The target was the cell envelope integrity protein TolA from Klebsiella: MTCLFAPSLGNLGSPTFPPEHSKIVVYAAQIRNAIVAEMYEPDAYKGKACSIRIYLQPDGSVNSATAKEGDAKLCKAAISAITRAKIPAAPDNETYQRVKNAALDFRL

The starting nanobody, numbered sequentially along its chain, was: QVQLVETGGGLVQPGGSLRLSCTASGFTFGLNIETWYRQAPGKQRELVAVIVSFIDETNYTDSVRGRFTISRDNTKNMVYLQMNSLKPEDTAVYYCNVLGTSSWGQGTQVTVSS

Backbone model:
Amino acid sequence: MTCLFAPSLGNLGSPTFPPEHSKIVVYAAQIRNAIVAEMYEPDAYKGKACSIRIYLQPDGSVNSATAKEGDAKLCKAAISAITRAKIPAAPDNETYQRVKNAALDFRL
Amino acid sequence: QVQLVETGGGLVQPGGSLRLSCTASGFTFGLNIETWYRQAPGKQRELVAVIVSFIDETNYTDSVRGRFTISRDNTKNMVYLQMNSLKPEDTAVYYCNVLGTSSWGQGTQVTVSS
């Protein structure tokens, strides 16, 4: 039987959340989701890590993505995913200033 | 599938401290956003703390700000909640979670009582 009849009414005790807490956390989640959506075959990199520094523009485009250390194949895949990611524009300058220089630690 | 296990709860007197730990298993990226929630009897589960380690951001609900600290050890895939200056109103079951998942552990009981 498919999940078409899943009882949405049964979510009362352990609902899927957390609620968004601040616009910085919301925007960070959007950045993460955009990047993760472009990662292919993550099981191929089990036990591998890559540290990447990115710099964003206010419109969400990635100005630079630099691998600092890690597995060469994972780092190449992660930079490719970052380049393809469709990151939305920051909602305001305060949020942009907090997220513009991020240290991504791809650890699988 | 992410599986979550909370540990570190216990009975403590007012003013005491506890450190909660959350172990995540399953395949994860180091871009997760991790949270702590708590639920007291008869109350809704409430957000306590959030960490976004890739931009060095943390945030807390007002009732715990300055007393609780969330942290992450990426090499161990562990999330912690250091709870200081505990009060009876902090009594609850504490849960960790990864933002965007529906997976919950059994939680860890924290009881603050004299």
């Amino acid at each position: 039987m498919t999940c078409l009849f899943a009882p949405s009414l049964g979510n009362l005790g352990s609902p899927t959340f957390p609620p968004e807490h601040s616009k910085i956390v919301v925007y960070a989640a959007q950045i993460r989701n955009a990047i993760v959506a472009e990662m292919y075959e993550p099981d191929a990199y089990k036990g591998k890590a890559c540290s990447i520094r990115i710099y964003l523009q206010p419109d969400g485009s990635v100005n630079s993505a630099t691998a600092k250390e890690g597995d060469a194949k994972l780092c190449k895949a992660a930079i490719s995913a970052i380049t393809r990611a469709k990151i939305p524009a920051a909602p305001d300058n305060e949020t942009y200033q907090r997220v513009k220089n991020a240290a991504l630690d791809f650890r699988l | 599938q992410v599986q979550l296990v909370e540990t570190g709860g216990g009975l403590v007197q007012p003013g005491g401290s506890l450190r909660l730990s959350c172990t995540a298993s399953g395949f994860t990226f180091g871009l997760n956003i991790e949270t702590w929630y708590r639920q007291a009897p008869g109350k809704q589960r409430e957000l306590v703390a959030v960490i976004v380690s890739f931009i060095d951001e943390t945030n807390y609900t007002d009732s715990v700000r300055g007393r609780f600290t969330i942290s992450r050890d990426n090499t161990k895939n562990m999330v912690y909640l250091q709870m200081n200056s505990l009060k009876p109103e902090d009594t609850a079951v504490y849960y960790c979670n990864v933002l965007g998942t529906s997976s919950w552990g059994q939680g860890t009981q924290v009881t603050v009582s004299s």

All structures were generated by a model, and their effects on binding were predicted rather than measured.

## Round 1: F54I/T101S

After F54I/T101S, the binder likely bound far more loosely. Its CDR2 residue Phe54 had rested against target Ala28 and Leu104 and formed a backbone hydrogen bond with Ala103. Ile54 reached only target Ala102, and the binder moved. Binder position 101 had offered little contact, so the lost ring was the likelier cause.

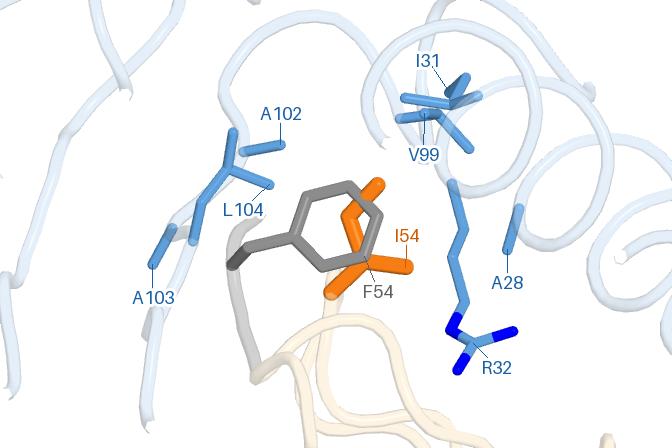
F54I near target Ala28, Ala102 and Leu104, with the old side chain gray, the new one orange and target residues blue. Each close-up shows one of several predicted models, with close polar atoms joined by dashes; the text goes by what most predictions agree on, which may be fewer bonds.

## Round 2: G30D/V52T/E57D

Carrying G30D/V52T/E57D, the binder was predicted to attach much less firmly. Its Asp30 placed a negative charge beside target Asp105, and its polar Thr52 lost valine's contacts with target Val25 and Ala28. The binder's shorter Asp57 gave up glutamate's salt bridge to target Arg98. Any of these could have contributed.

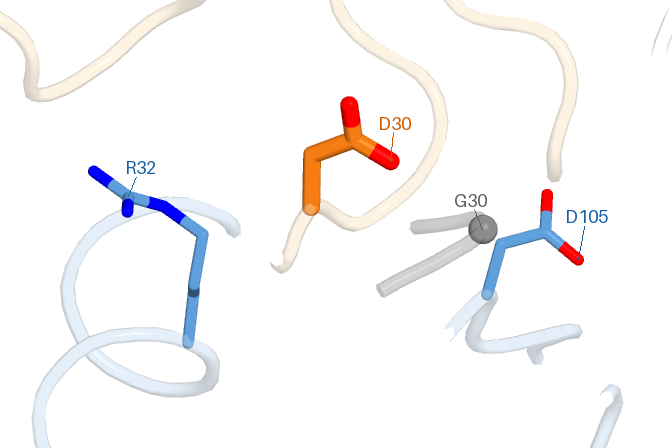
G30D near target Arg32 and Asp105, with the old binder overlaid on the new pose.

## Round 3: F29H/G30M/V50L

The F29H/G30M/V50L variant was computed to be a worse binder than the baseline. Binder Phe29 had covered a hydrophobic patch of target Val36, Met39, Pro42 and Leu108. His29 lay against target Arg107 instead, while binder Met30 took over much of the patch and Leu50 added contact with target Phe17. The rearrangement apparently failed to compensate.

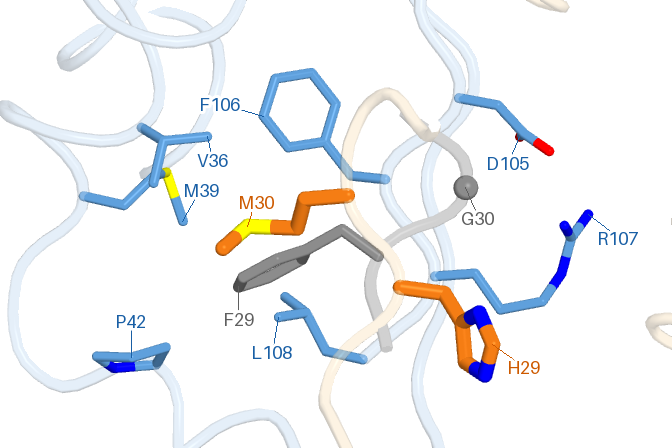
G30M and F29H near target Val36, Met39 and Arg107, with the old binder overlaid.

## Round 4: V52S/L99A

With V52S/L99A, binding would probably have been severely compromised. Binder Val52 had touched target Val25 and Ala28, and the backbone of binder Leu99 had hydrogen-bonded to target Arg32. Both swaps removed hydrophobic bulk, but the variant could not be placed reliably, leaving its contacts unknown.

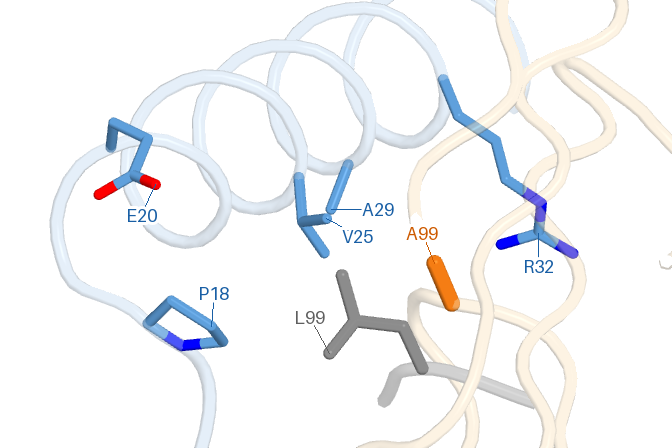
L99A near target Val25, Ala29 and Arg32.

## Round 5: F27L/N32M/S102I

Making F27L/N32M/S102I sent predicted binding down. None of these binder positions had much contact before or after, so local chemistry explained little. The binder did settle differently, separating its Leu31 from target Phe106 and its Leu47 from target His21.

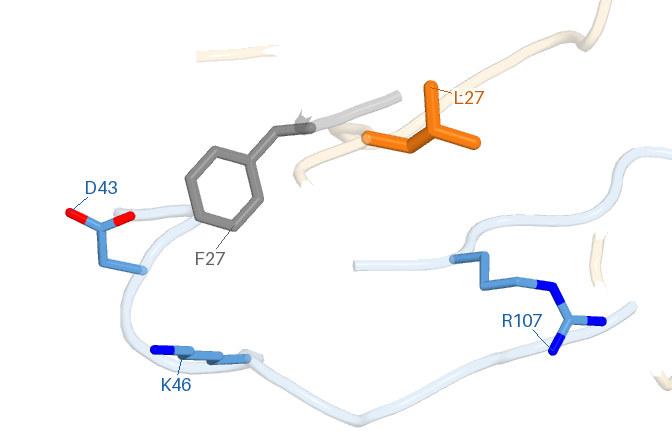
F27L near target Asp43, Lys46 and Arg107.

## Round 6: F54L

For F54L, predicted affinity was compromised. Binder Leu54 kept target Ala28 and gained Ala102, but lost Leu104 and the backbone bond to Ala103. This lone swap suggested that hydrophobicity was insufficient: a flat ring seemed to hold CDR2 against the target strand better than a branched chain.

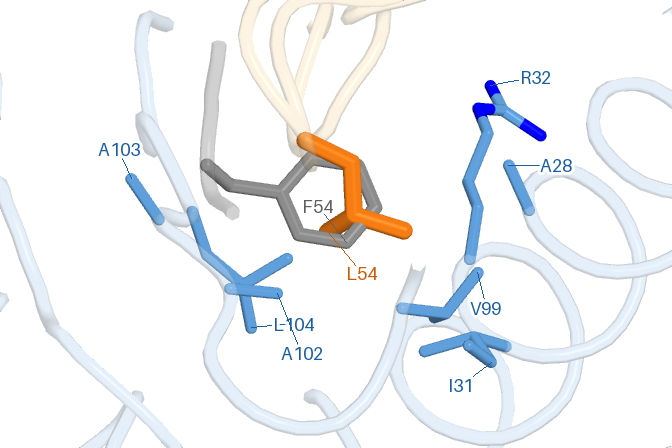
F54L near target Ala28, Ala102, Ala103 and Leu104.

## Round 7: G30Y/V52I/F54K

After G30Y/V52I/F54K, the binder likely held on far more weakly. It adopted a different pose, in which its Tyr30 retained the backbone bond to target Asp105 and its Ile52 moved to target Ile24. Binder Lys54 found no lasting partner, plausibly because a charged chain ill suited the ring's nonpolar site.

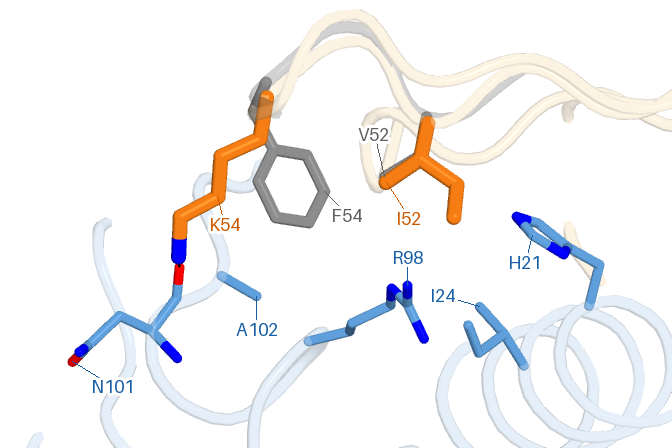
F54K and V52I near target Ile24, Arg98 and Ala102, with the old binder overlaid.

## Round 8: T28F

Carrying T28F, the binder was expected to attach more firmly, and this became the baseline. Its CDR1 residue Thr28 had only grazed target Arg107 and Leu108, whereas Phe28 reached Met39 in the hydrophobic patch. Burying a ring there probably outweighed the contact lost between binder Val52 and target Ala28.

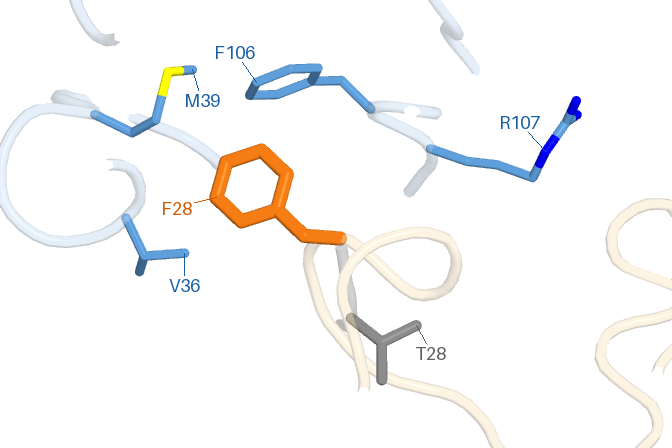
T28F near target Val36, Met39 and Phe106, with the old binder overlaid.

## Round 9: F29S/S102D

The F29S/S102D variant was predicted to be a better binder than the baseline, and replaced it. By now binder Phe29 had left the patch and contributed only a backbone bond to target Arg107, which Ser29 merely brushed. Binder position 102 remained out of contact. Elsewhere, binder Phe27 gained target Asp43, and binder Phe54 gained target Arg32. Shedding a redundant ring may have let CDR1 settle, though neither swap was tested alone.

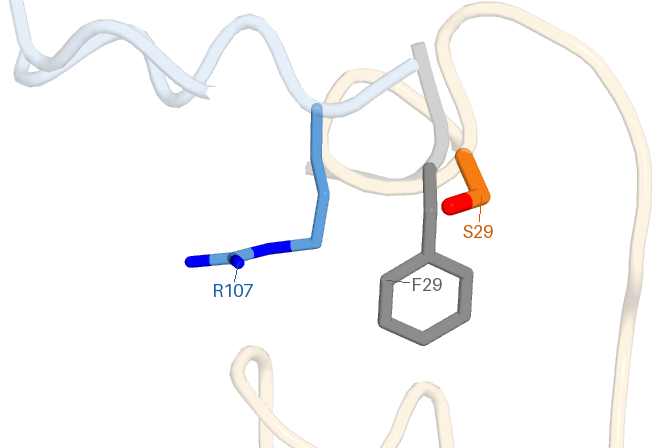
F29S beside target Arg107.

## Round 10: G30R/T35S/L99W

With G30R/T35S/L99W, binding would probably have been greatly impaired. Binder Arg30 leaned on target Asp105 without a salt bridge, Trp99 pressed against target Ala29, and position 35 stayed out of contact. The added bulk may have forced the accompanying displacement, but the contacts gave no clear explanation.

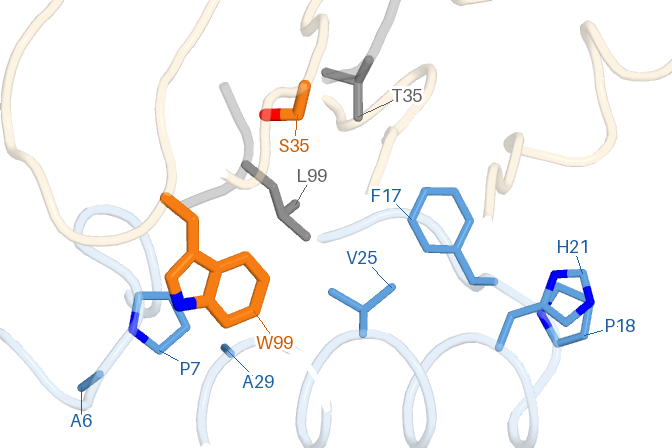
L99W and T35S near target Phe17, Val25 and Ala29.

## Round 11: L31Y

Making L31Y lowered predicted binding sharply. Binder Leu31 had nestled against target Leu104 and Phe106. Tyr31 reached further, touching target Ala28, Ile31 and Ile54 and hydrogen-bonding to the backbone of target Val99. However, the binder moved, and its Phe28 lost a backbone bond to target Arg107. The larger side chain seemed to gain contacts at the expense of the surrounding fit.

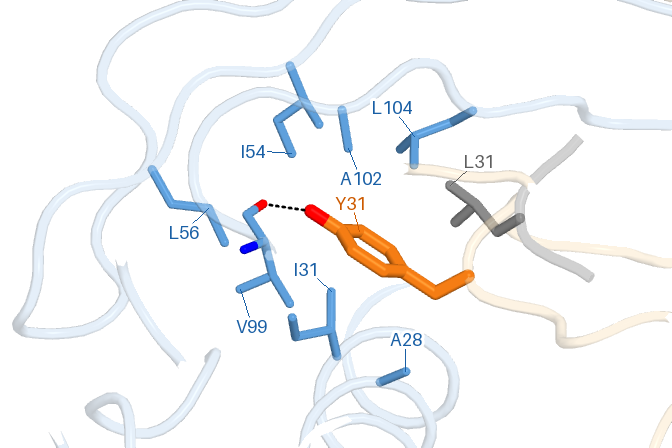
L31Y among target Ala28, Ile31, Val99 and Leu104, with the old binder overlaid.

## Round 12: F27L/I33Y/I55L

For F27L/I33Y/I55L, computed affinity was badly compromised. Binder Leu27 lost the ring's contacts with target Pro42 and Asp43. Binder Tyr33 left target Ala28 and Ala29 for Val25, while Leu55 left target Val99 and Ala102 for Arg98. The isoleucines may have fitted these alanine-lined surfaces better, although blame could not be assigned.

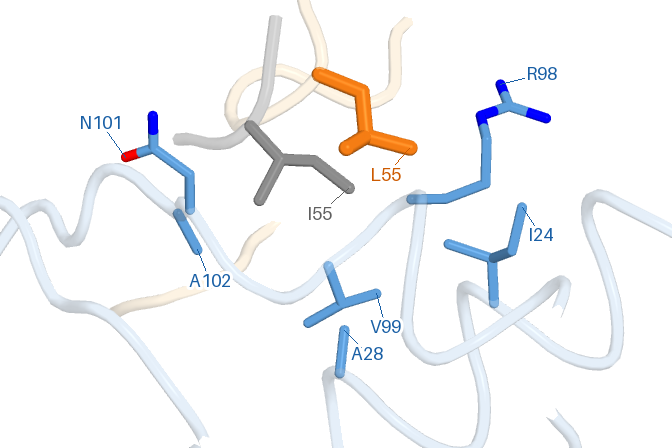
I55L near target Arg98, Val99 and Ala102.

## Round 13: S29D

After S29D, the binder likely bound about as before, so Ser29 stayed. Binder Asp29 formed a backbone bond with target Arg107 while binder Phe28 lost its own, apparently an even trade. Despite the opposite charges, no salt bridge appeared.

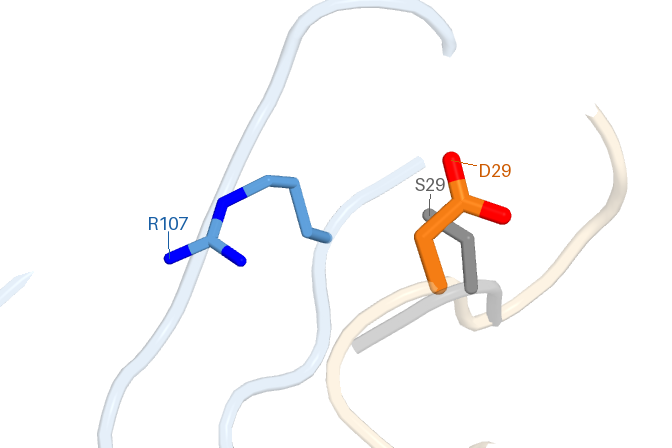
S29D beside target Arg107.

## Round 14: F28Y/F54Y

Carrying F28Y/F54Y, the binder was predicted to attach with similar firmness, and the baseline stood. Its Tyr28 kept most of the hydrophobic patch, missing target Pro42. Its Tyr54 retained target Ala28, Leu104 and the Ala103 bond, adding a hydrogen bond to the Ala28 backbone. Preserving the rings seemed sufficient, with no net gain from the hydroxyls.

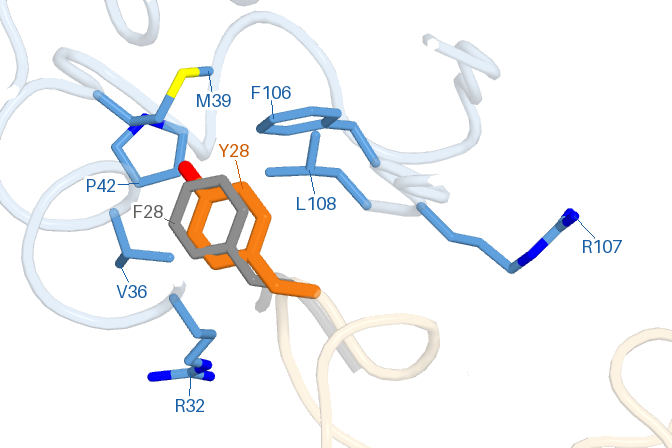
F28Y near target Val36, Met39, Phe106 and Leu108.

## Round 15: N32Y

The N32Y variant was modelled as about as good a binder as the baseline, and was not kept. Binder Asn32 had hydrogen-bonded to target Arg32, which Tyr32 only skimmed. Either that bond mattered little, or new contacts, such as binder Phe28 with target Leu9, offset it.

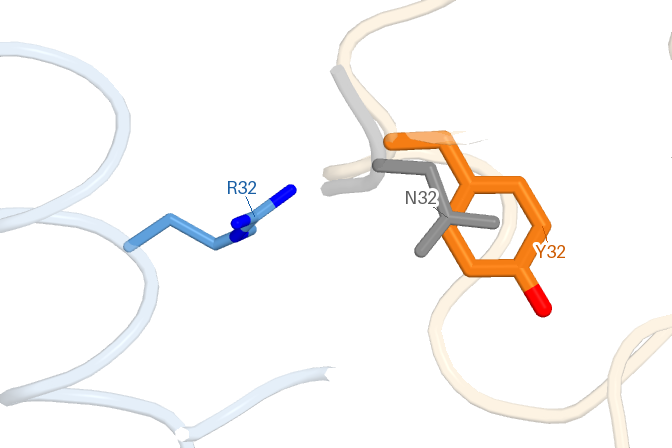
N32Y beside target Arg32.

## Round 16: F28R

With F28R, binding would probably have been weakened. Binder Phe28 had spanned target Val36, Met39, Pro42, Phe106 and Leu108, with a backbone bond to Arg107. Arg28 gave these up and, like the original threonine, only grazed target Arg107 and Leu108. The patch appeared to need a nonpolar ring rather than a long, charged chain.

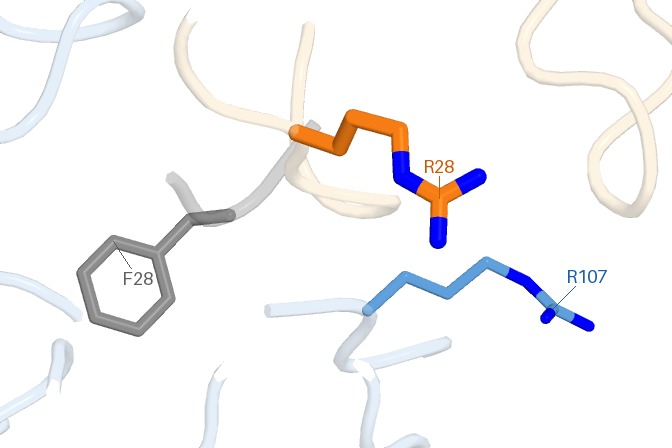
F28R near target Arg107, with the old binder overlaid.

## Round 17: F54L

Making F54L on the current baseline reduced predicted binding greatly. This time binder Leu54 kept target Leu104 and added Ile31 and Ala102, but lost Arg32 and, again, the Ala103 backbone bond. The binder also slid, pulling its Phe28 off target Val36. As in round 6, the ring seemed important for positioning the loops.

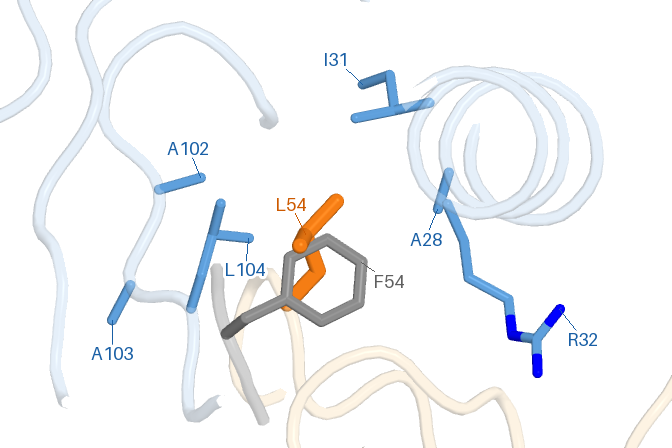
F54L near target Ala28, Arg32, Ala103 and Leu104.

## Round 18: F27N/E57Y/T101N

For F27N/E57Y/T101N, predicted affinity was improved, and all three swaps were kept. Binder Tyr57 traded glutamate's salt bridge for nonpolar contact across target Ile24, Val25 and Arg98, while the backbones of binder Ile55 and Asp56 now hydrogen-bonded to that arginine. Binder Asn27 retained only target Leu108, and position 101 remained uninvolved. A better-seated CDR2 was a plausible explanation, but no swap was isolated.

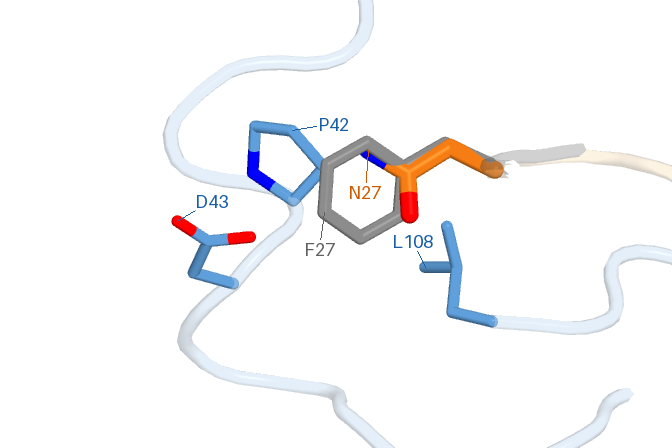
F27N near target Pro42, Asp43 and Leu108.

## What the target wanted

The best design carried F27N/T28F/F29S/E57Y/T101N/S102D. It had a confidently modelled interface and was predicted to bind far better than the start: QVQLVETGGGLVQPGGSLRLSCTASGNFSGLNIETWYRQAPGKQRELVAVIVSFIDYTNYTDSVRGRFTISRDNTKNMVYLQMNSLKPEDTAVYYCNVLGNDSWGQGTQVTVSS

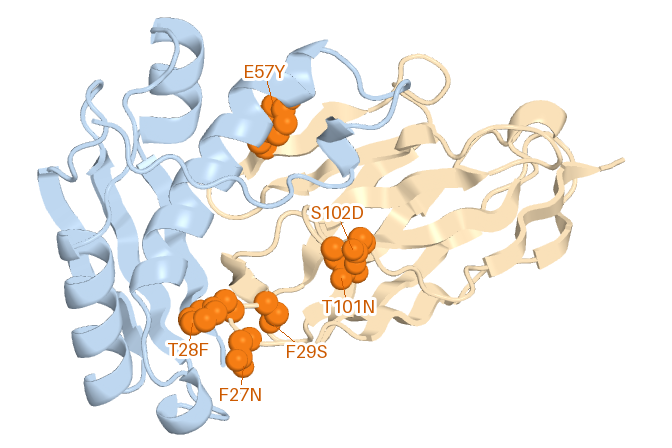
The final complex, with the target pale blue, the binder pale orange and the side chains that differ from the start as orange spheres.

The predictions favored two aromatic anchors on the binder: position 28 over the target's Val36, Met39 and Phe106 patch, and position 54 against target Ala28 and Leu104. Phenylalanine suited both, and tyrosine was tolerated. Backbone bonds to target Arg107 and Ala103 accompanied these anchors, and binder Leu31 fitted against target Leu104 and Phe106.

With less certainty, since the evidence came from combined swaps, they favored a small polar residue at binder position 29, Tyr57 across target Ile24 and Val25, and retaining Gly30, Ile33, Val52, Ile55 and Leu99. They argued against arginine at binder position 28, nonaromatic residues at 54 and tyrosine at 31. Extra contacts were generally not worth unseating the anchors.